A methionine on a helix of the chemotaxis protein CheX, from Planctomycetota, lay at the centre of the target site, where both helices of a 64-residue minibinder met it. No experiment stands behind the structures or binding outcomes described here; all were computed.

Target: MTIDEQTLQQVVSDVCTGMLGLELEPSEHSGCDESDALSAVIRISGDWDSLIQVLTPRRTAVAIASNMFAMSEEELSEAEIRDAVGEIVNMVGGNLKGIVEGDSALSLPCVGECVGAAPFDSTFNGLMVSNRCQGDPLIVRVLDRTVYT

Starting binder: MLEVWRENAKRLFRLIKSKIKNPEDREKKYEVRKKQIKNLLGSYGYSDEEIEKMIKEVLEEVES

Backbone model:
């Protein structure tokens, strides 16, 4: 089964709003300022092989972490901010893995500031949804790497 | 499908336990998340009994 845009949007909404209680609104923008952005990437491997990216400006990540950990923004460390984005991509990845049939495994997330690097660079043309989360951008991209024979 | 949300819940409750050390504040956060999870999974058609059982099992794992 192939993941489509509607399914991806529903998973992102269920994770962000349903599980985490975050405000989420679909948006038409598909990029964010690379100068302060965080990127969390997780891999699904096996019968379905994919990369999943959550991309946010730092202010989105801070708002998410503050909510998730019940901490003021002044109390947050870089580790908590990175952990928050990592948990979003974990939950999105886990849900997508559960929707797609077959045996597959979910990697640990890799969170960093290396934004715009392949395969999620300006040439990316795969599955993507854009939202405003807590008022600021949250972008989720999926690259299906499965070899179908 | 319920197993995916079981894993999501387990990760979330472990994070809450690890970050919120005051027991009273932690229990407040647990209760908020339980209600959110129940509403979400209820919208998928899971019964209250299935949801409550899953949440109970997850919290037992997290607290053990």
């Amino acid at each position: 089964m192939t993941i489509d845009e509607q399914t991806l949007q529903q998973v992102v909404s269920d994770v962000c709003t349903g599980m985490l209680g975050l405000e989420l609104e679909p948006s038409e923008h598909s990029g964010c300022d690379e100068s302060d952005a965080l990127s969390a990437v997780i891999r699904i491997s096996g019968d379905w092989d994919s990369l999943i990216q959550v991309l946010t400006p730092r202010r989105t990540a801070v708002a998410i972490a503050s909510n998730m950990f019940a901490m003021s923004e002044e109390e947050l460390s870089e580790a908590e901010i990175r952990d928050a984005v990592g948990e979003i991509v974990n939950m999105v990845g886990g849900n997508l893995k559960g929707i797609v049939e077959g045996d597959s495994a979910l990697s640990l997330p890799c969170v960093g500031e290396c934004v715009g690097a392949a395969p999620f660079d300006s040439t990316f043309n795969g599955l993507m949804v854009s939202n405003r989360c807590q008022g600021d951008p949250l972008i989720v991209r999926v690259l299906d790497r499965t070899v179908y024979t | 499908m319920l197993e995916v949300w079981r894993e999501n819940a387990k990760r979330l409750f472990r994070l809450i336990k690890s970050k919120i050390k005051n027991p009273e504040d932690r229990e407040k956060k647990y209760e908020v998340r339980k209600k959110q999870i129940k509403n979400l999974l209820g919208s998928y058609g899971y019964s209250d009994e299935e949801i409550e059982k899953m949440i109970k099992e997850v919290l037992e794992e997290v607290e053990s």

Each trial made replacements in the template, the best binder up to that point. Replaced residues always belong to the binder, and the partners they touch to the target.

Trial 1 changed Asn8 to Gln, Leu40 to Ile and Tyr44 to Phe. Asn8 had touched Met91 and hydrogen-bonded to Asn95, Leu40 had rested against Asp14 and Gly18, and Tyr44 had hydrogen-bonded to Asp14. This binder was predicted to underperform the template. It could not be placed reliably on the target. Phe lacks the hydroxyl that bonded to Asp14, and the longer Gln may have fitted Asn95 poorly.

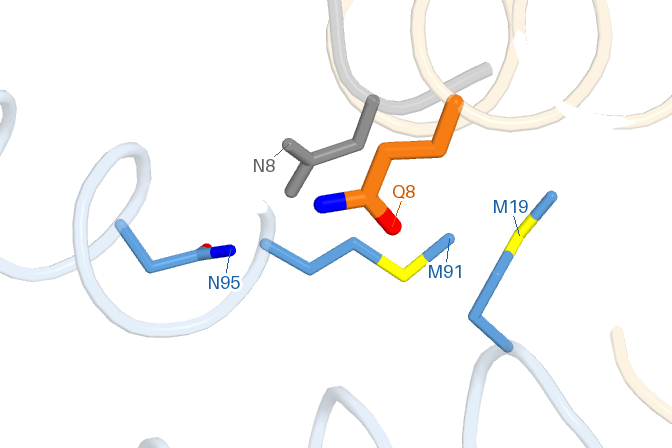
Asn8 to Gln near target Met19, Met91 and Asn95, with the old side chain gray, the new one orange and the target's residues blue. In every panel, a dashed line is a polar contact in that particular model; only those that persist from model to model count as bonds in the text.

Trial 2 changed Lys19 to Val and Gln36 to Phe. Lys19 had lain against Phe69 and Glu80, while Gln36 had grazed the target from Gly18 to Gly21. In silico, the pair lowered affinity. Again no dependable binding mode emerged. Removing a long, positive side chain from beside Glu80 was one plausible cause.

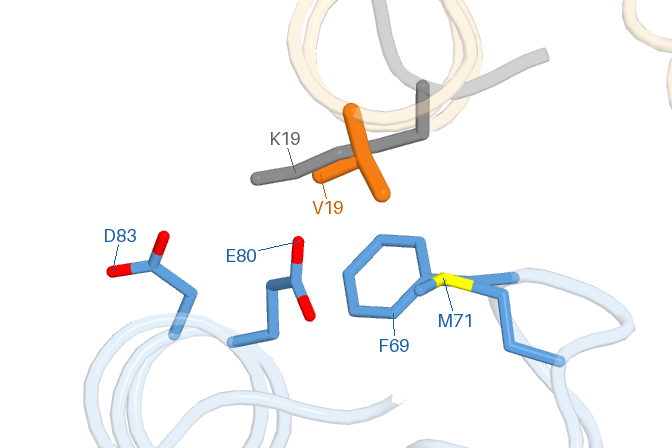
Lys19 to Val beside target Phe69, Met71, Glu80 and Asp83.

Trial 3 changed Arg11 to Tyr and Leu15 to Ala, both in the first helix. Arg11 had formed a salt bridge with Glu87 and touched Asn90, and Leu15 had contacted Phe69 and Glu87. The prediction, in short, was little or no change, and the template was kept. Tyr11 spread over Met68, Phe69 and Glu87, while Ala15 retained only Phe69. The ring may have made up for both the lost salt bridge and the smaller neighbour.

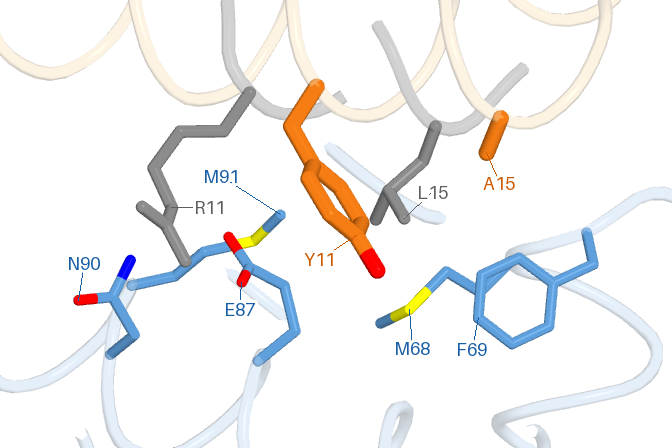
Arg11 to Tyr and Leu15 to Ala near target Met68, Phe69 and Glu87.

Trial 4 changed Leu15, against Phe69 and Glu87, to Ile, and Tyr44, the hydrogen-bond partner of Asp14, to Lys. For the modelled complex, this was a strongly affinity-enhancing change, and it became the template. Ile15 added Met68 to its partners, Lys44 formed a salt bridge with Asp14, and binder Ile20 reached Ala70. Fuller hydrophobic coverage and a complementary charge could each have contributed.

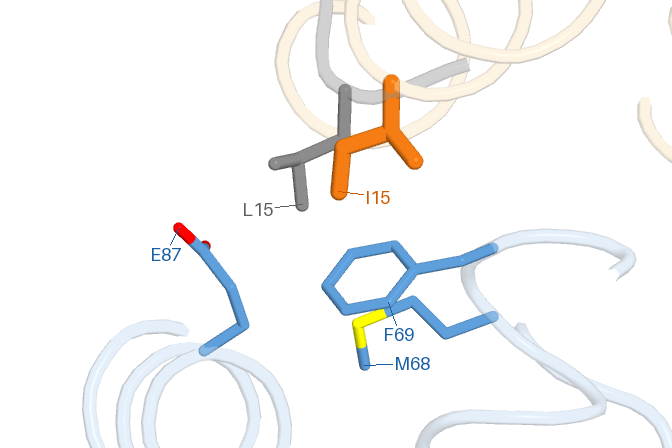
Leu15 to Ile against target Met68, Phe69 and Glu87.

Trial 5 changed Ile16 to Leu and Asp25 to Glu; neither old residue had made lasting contact with the target. The variant was predicted to bind better, and both replacements were carried forward. Leu16 brushed Met68 and Ala70, and Glu25 stayed clear, while Arg11 lost Asn90 and binder Arg33 lost a hydrogen bond to Asn67. The contacts hardly explained the gain, though Leu and Glu generally suit helices better than Ile and Asp.

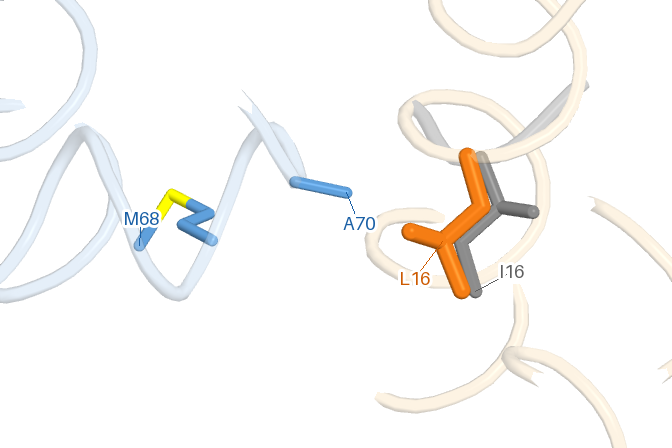
Ile16 to Leu near target Met68 and Ala70.

Trial 6 changed Gln36 to Phe and Leu40 to Phe in the second helix. Gln36 had skimmed Gly18 through Gly21, and Leu40 had covered Asp14, Gly18 and Met19. With both replacements, the complex was expected to be much less stable. Phe36 settled on Gly21 and Phe40 kept the old partners, but Asn8 lost its bond to Asn95. Two rings over a stretch where glycines leave the target backbone exposed may have shifted the binder.

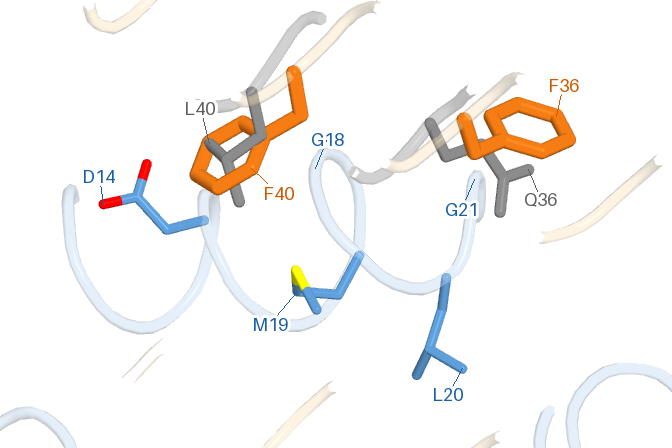
Leu40 to Phe and Gln36 to Phe over target Asp14, Gly18, Met19 and Gly21.

Trial 7 changed Leu16 to Val and Gln36 to Ala. Both old residues had made only light contact, Leu16 with Met68 and Ala70, and Gln36 with Gly18 through Gly21. This binder fell far short of the template in the prediction. Val16 no longer held any target contact, and Ala36 grazed only Gly18 and Met19. Such small losses did not readily account for so large an effect.

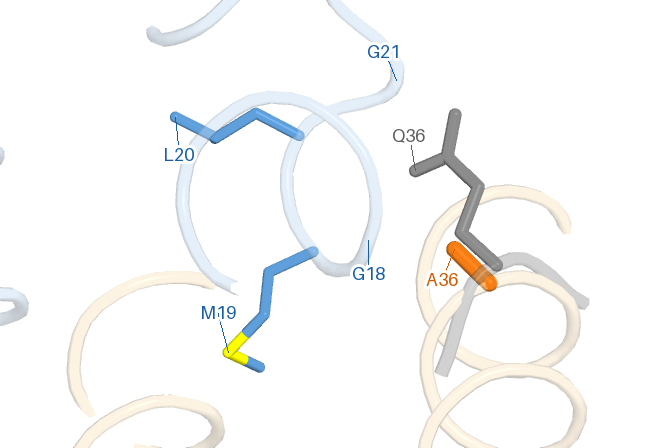
Gln36 to Ala near target Gly18, Met19, Leu20 and Gly21.

Trial 8 changed Arg11 to Asn and Lys19 to Asn. Arg11 had paired with Glu87, and in this template Lys19 had bridged to Glu80 while lying along Phe69 and Met71. In silico, affinity dropped sharply. Asn11 only brushed Glu87 and Asn90, and Asn19 kept just Phe69. The short, neutral amides probably failed because they replaced neither the salt bridges nor, as Tyr11 had, the buried surface.

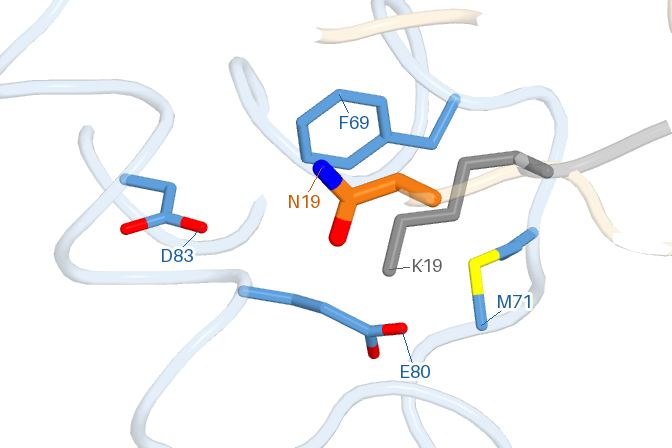
Lys19 to Asn beside target Phe69, Met71 and Glu80.

Trial 9 changed Lys19 to Met, Lys29 to Phe and Ile37 to Leu. Lys19 had engaged Phe69, Met71 and Glu80, Lys29 had touched Ala70, and Ile37 had touched target Met19. The likely result was weaker predicted binding. The new side chains preserved these nonpolar contacts, but the Glu80 salt bridge disappeared and Leu40 lost target Met19. Met resembles the stalk of Lys without its charge, which suggested that the charge mattered.

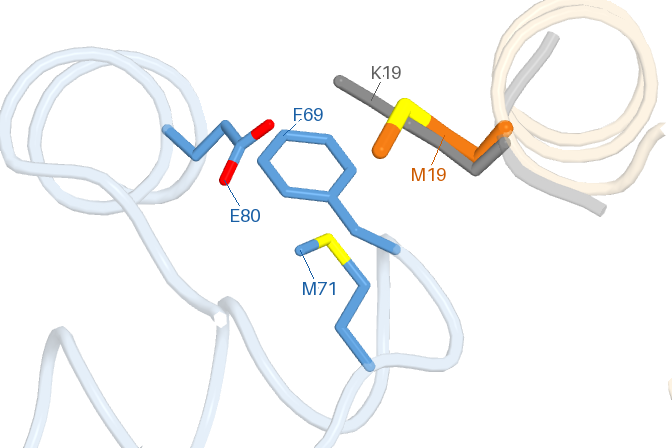
Lys19 to Met beside target Phe69, Met71 and Glu80.

Trial 10 changed Val4 to Tyr, Asn8 to Met and Lys44 to His. Val4 had touched Asn95, Asn8 had bonded to it beside Met91, and Lys44 had paired with Asp14. In the modelled complex, the change was strongly affinity-reducing. Tyr4 reached Gly94 and Gly98 and hydrogen-bonded to Lys97, Met8 kept only Met91, and His44 made a hydrogen bond to Asp14. The new contacts apparently could not repay the loss of Asn95 and the salt bridge.

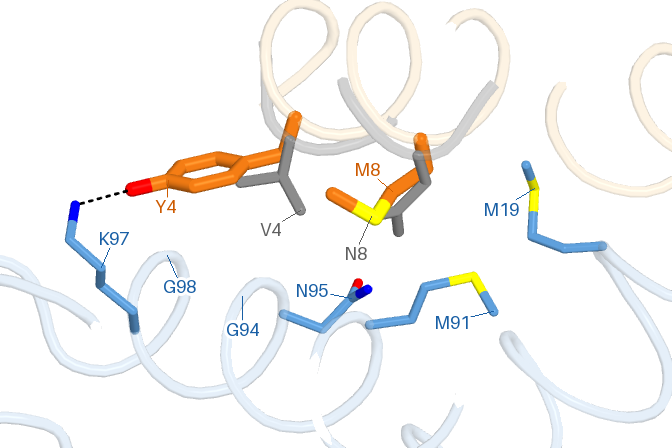
Val4 to Tyr and Asn8 to Met near target Met91, Gly94, Asn95, Lys97 and Gly98.

Trial 11 changed Ile15, against Met68, Phe69 and Glu87, to Val, and Ile37, against target Met19, to Met. The variant probably bound far worse, according to the prediction. Met37 kept its partner, but Val15 fell short of Met68, Arg11 lost its salt bridge, and binder Ile20 left Ala70. Shortening position 15 may have loosened this region, with no Tyr11 to fill in as it had beside Ala15.

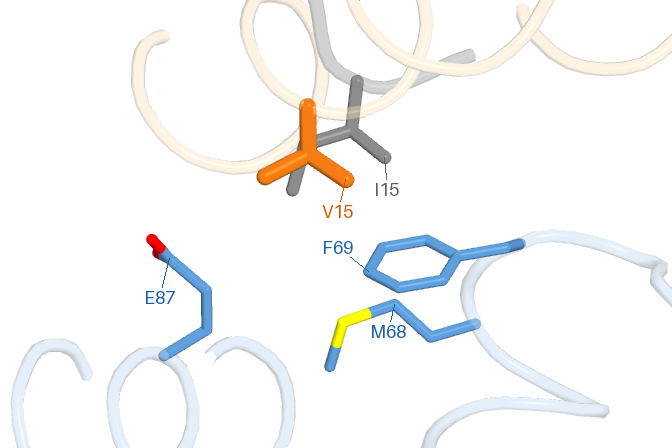
Ile15 to Val against target Met68, Phe69 and Glu87.

Trial 12 changed Lys19 to Leu and Gln36 to Glu. The lysine had spanned Phe69, Met71 and Glu80, and the glutamine had skirted Gly18 through Gly21. Given these replacements, the computed complex was far less stable. Leu19 touched only Phe69 and Glu36 merely grazed Gly18; binder Leu12 also lost Leu20 and Met91, and Ile15 lost Met68. Making the binder more negative opposite an acidic target may have unsettled the hydrophobic centre.

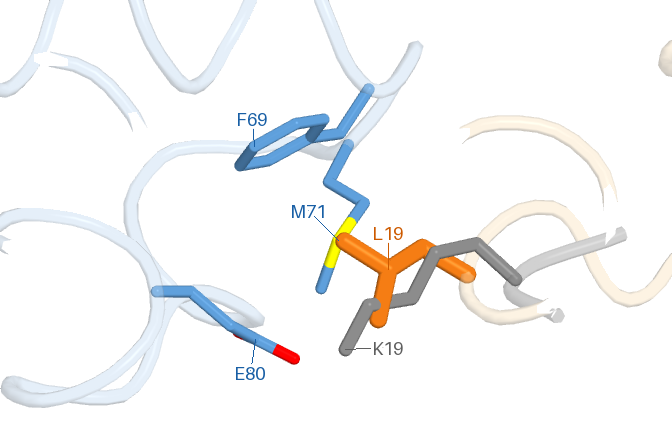
Lys19 to Leu beside target Phe69, Met71 and Glu80.

Trial 13 changed Asn8 to Val, Ala9 to Met and Leu12 to Ala. Asn8 had contacted Met91 and Asn95, Ala9 had brushed target Met19, and Leu12 had nestled among Met19, Leu20 and Met91. This binder was predicted to underperform the template by a wide margin. Val8 touched Met19 and Met91 but could not bond to Asn95, Met9 added nothing, and Ala12 scarcely reached the target methionines. A gap in the hydrophobic centre probably compounded the lost hydrogen bond.

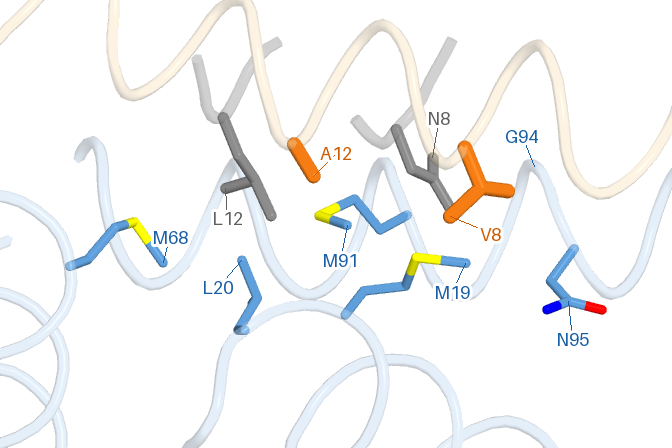
Asn8 to Val and Leu12 to Ala near target Met19, Leu20, Met91 and Asn95.

Trial 14 changed Leu16, lightly touching Met68 and Ala70, to Gln, and Lys19, on Phe69, Met71 and Glu80, to Gly. In silico, the two lowered affinity greatly. Gln16 grazed only Met68, and Gly19 was barely within reach of Phe69 and Met71. Gly removed the salt bridge and may also have weakened the end of the first helix.

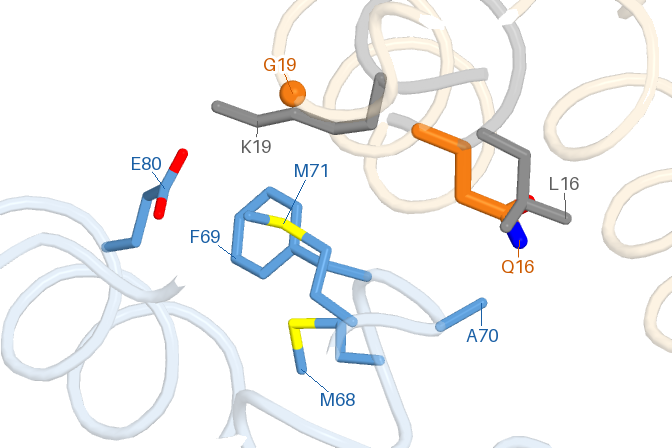
Lys19 to Gly and Leu16 to Gln near target Met68, Phe69, Ala70, Met71 and Glu80.

Trial 15 changed Ala9, at the edge of target Met19, to Gln, and Lys19, the partner of Phe69, Met71 and Glu80, to Ser. The forecast was much worse binding. The position of the binder was too uncertain to assign contacts. Ser presumably lacked the reach and charge needed for Glu80, although Gln9 could have shared the blame.

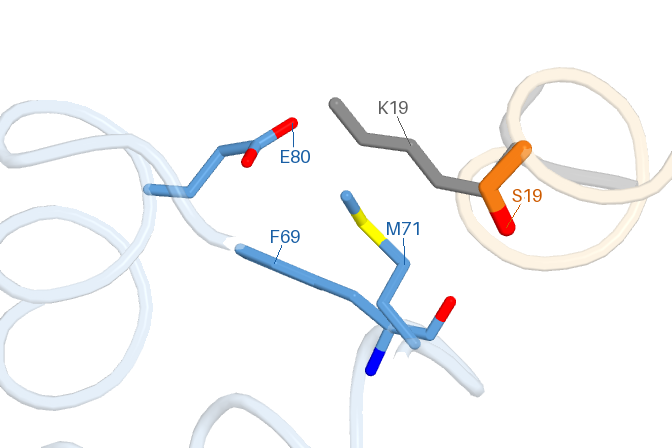
Lys19 to Ser, with the variant laid onto the template's pose, beside target Phe69, Met71 and Glu80.

Trial 16 changed Leu12 to Phe, Arg33 to Tyr and Leu40 to His. Leu12 had contacted Met19, Leu20 and Met91, Arg33 had bonded to the Leu20 backbone, and Leu40 had covered Asp14, Gly18 and Met19. For the predicted complex, this was a markedly affinity-reducing change. Phe12 traded Met19 for Met68, His40 also lost Met19, and Tyr33 touched Leu20 and bonded to Asn67. Lys19 gained a salt bridge with Asp83, but Asn8 parted from Asn95, suggesting that the rings had displaced the binder.

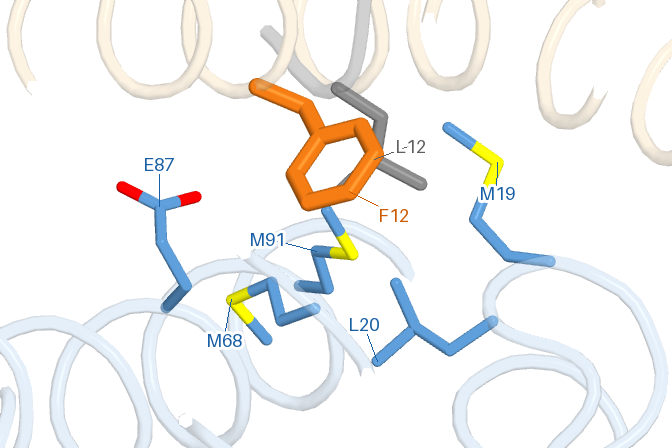
Leu12 to Phe among target Met19, Leu20, Met68 and Met91.

Trial 17 changed Trp5 to Tyr, Lys29 to His and Gln36 to Asn. Trp5 had lain against Asp14, Met19 and Asn95, Lys29 had touched Ala70, and Gln36 had grazed Gly18 through Gly21. The variant was predicted to bind better and became the template. Tyr5 touched the same partners only lightly, while His29 and Asn36 kept the old contacts. Binder Met1 gained Asn95 and Ile99, and Arg33 recovered its bond to Asn67, so the smaller side chains may have let their neighbours settle closer.

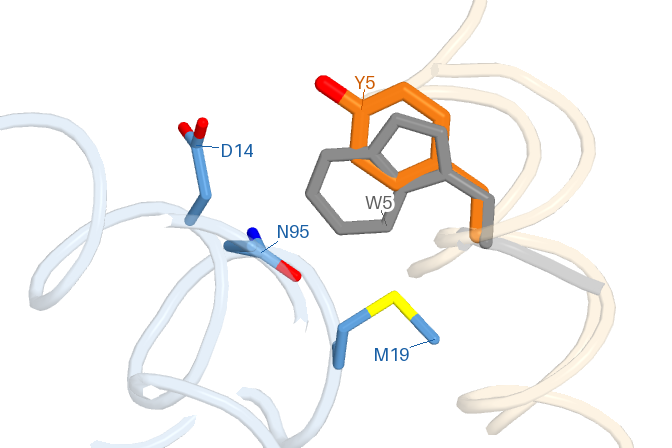
Trp5 to Tyr near target Asp14, Met19 and Asn95.

This design was the best overall, with a confidently modelled interface and far better predicted binding than the start. It carried Tyr5, Ile15, Leu16, Glu25, His29, Asn36 and Lys44.

Final binder: MLEVYRENAKRLFRILKSKIKNPEEREKHYEVRKKNIKNLLGSKGYSDEEIEKMIKEVLEEVES

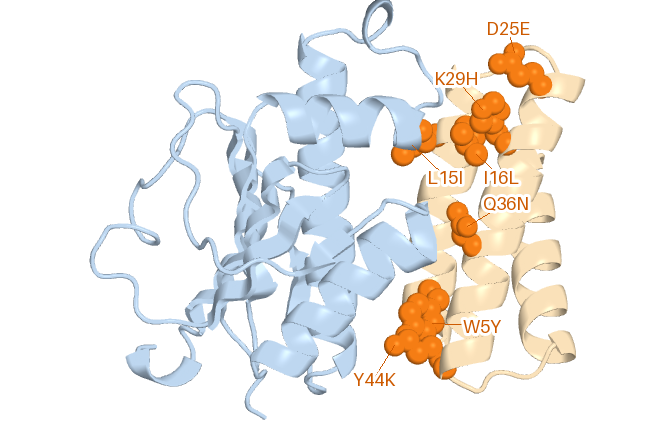
The whole final complex, with the target pale blue, the binder pale orange and the side chains that differ from the start as orange spheres.

Because replacements always came in groups, preferences at single positions remained inferences. The predictions favored a hydrophobic centre of medium-sized aliphatic side chains: binder Leu12 among target Met19, Leu20 and Met91, Ile15 on Met68 and Phe69, and Ile37 and Leu40 on Met19. Around it they favored long, positive side chains, with binder Lys19 at Glu80, Lys44 at Asp14 and Arg11 at Glu87, although Tyr11 was tolerated together with Ala15. Binder Asn8 and Arg33 supplied hydrogen bonds to target Asn95 and Asn67, and a neutral amide suited position 36. The predictions disfavored variants that removed Lys19 or Asn8, put rings at positions 12, 36 or 40, or shrank positions 12 or 15 without filling the space.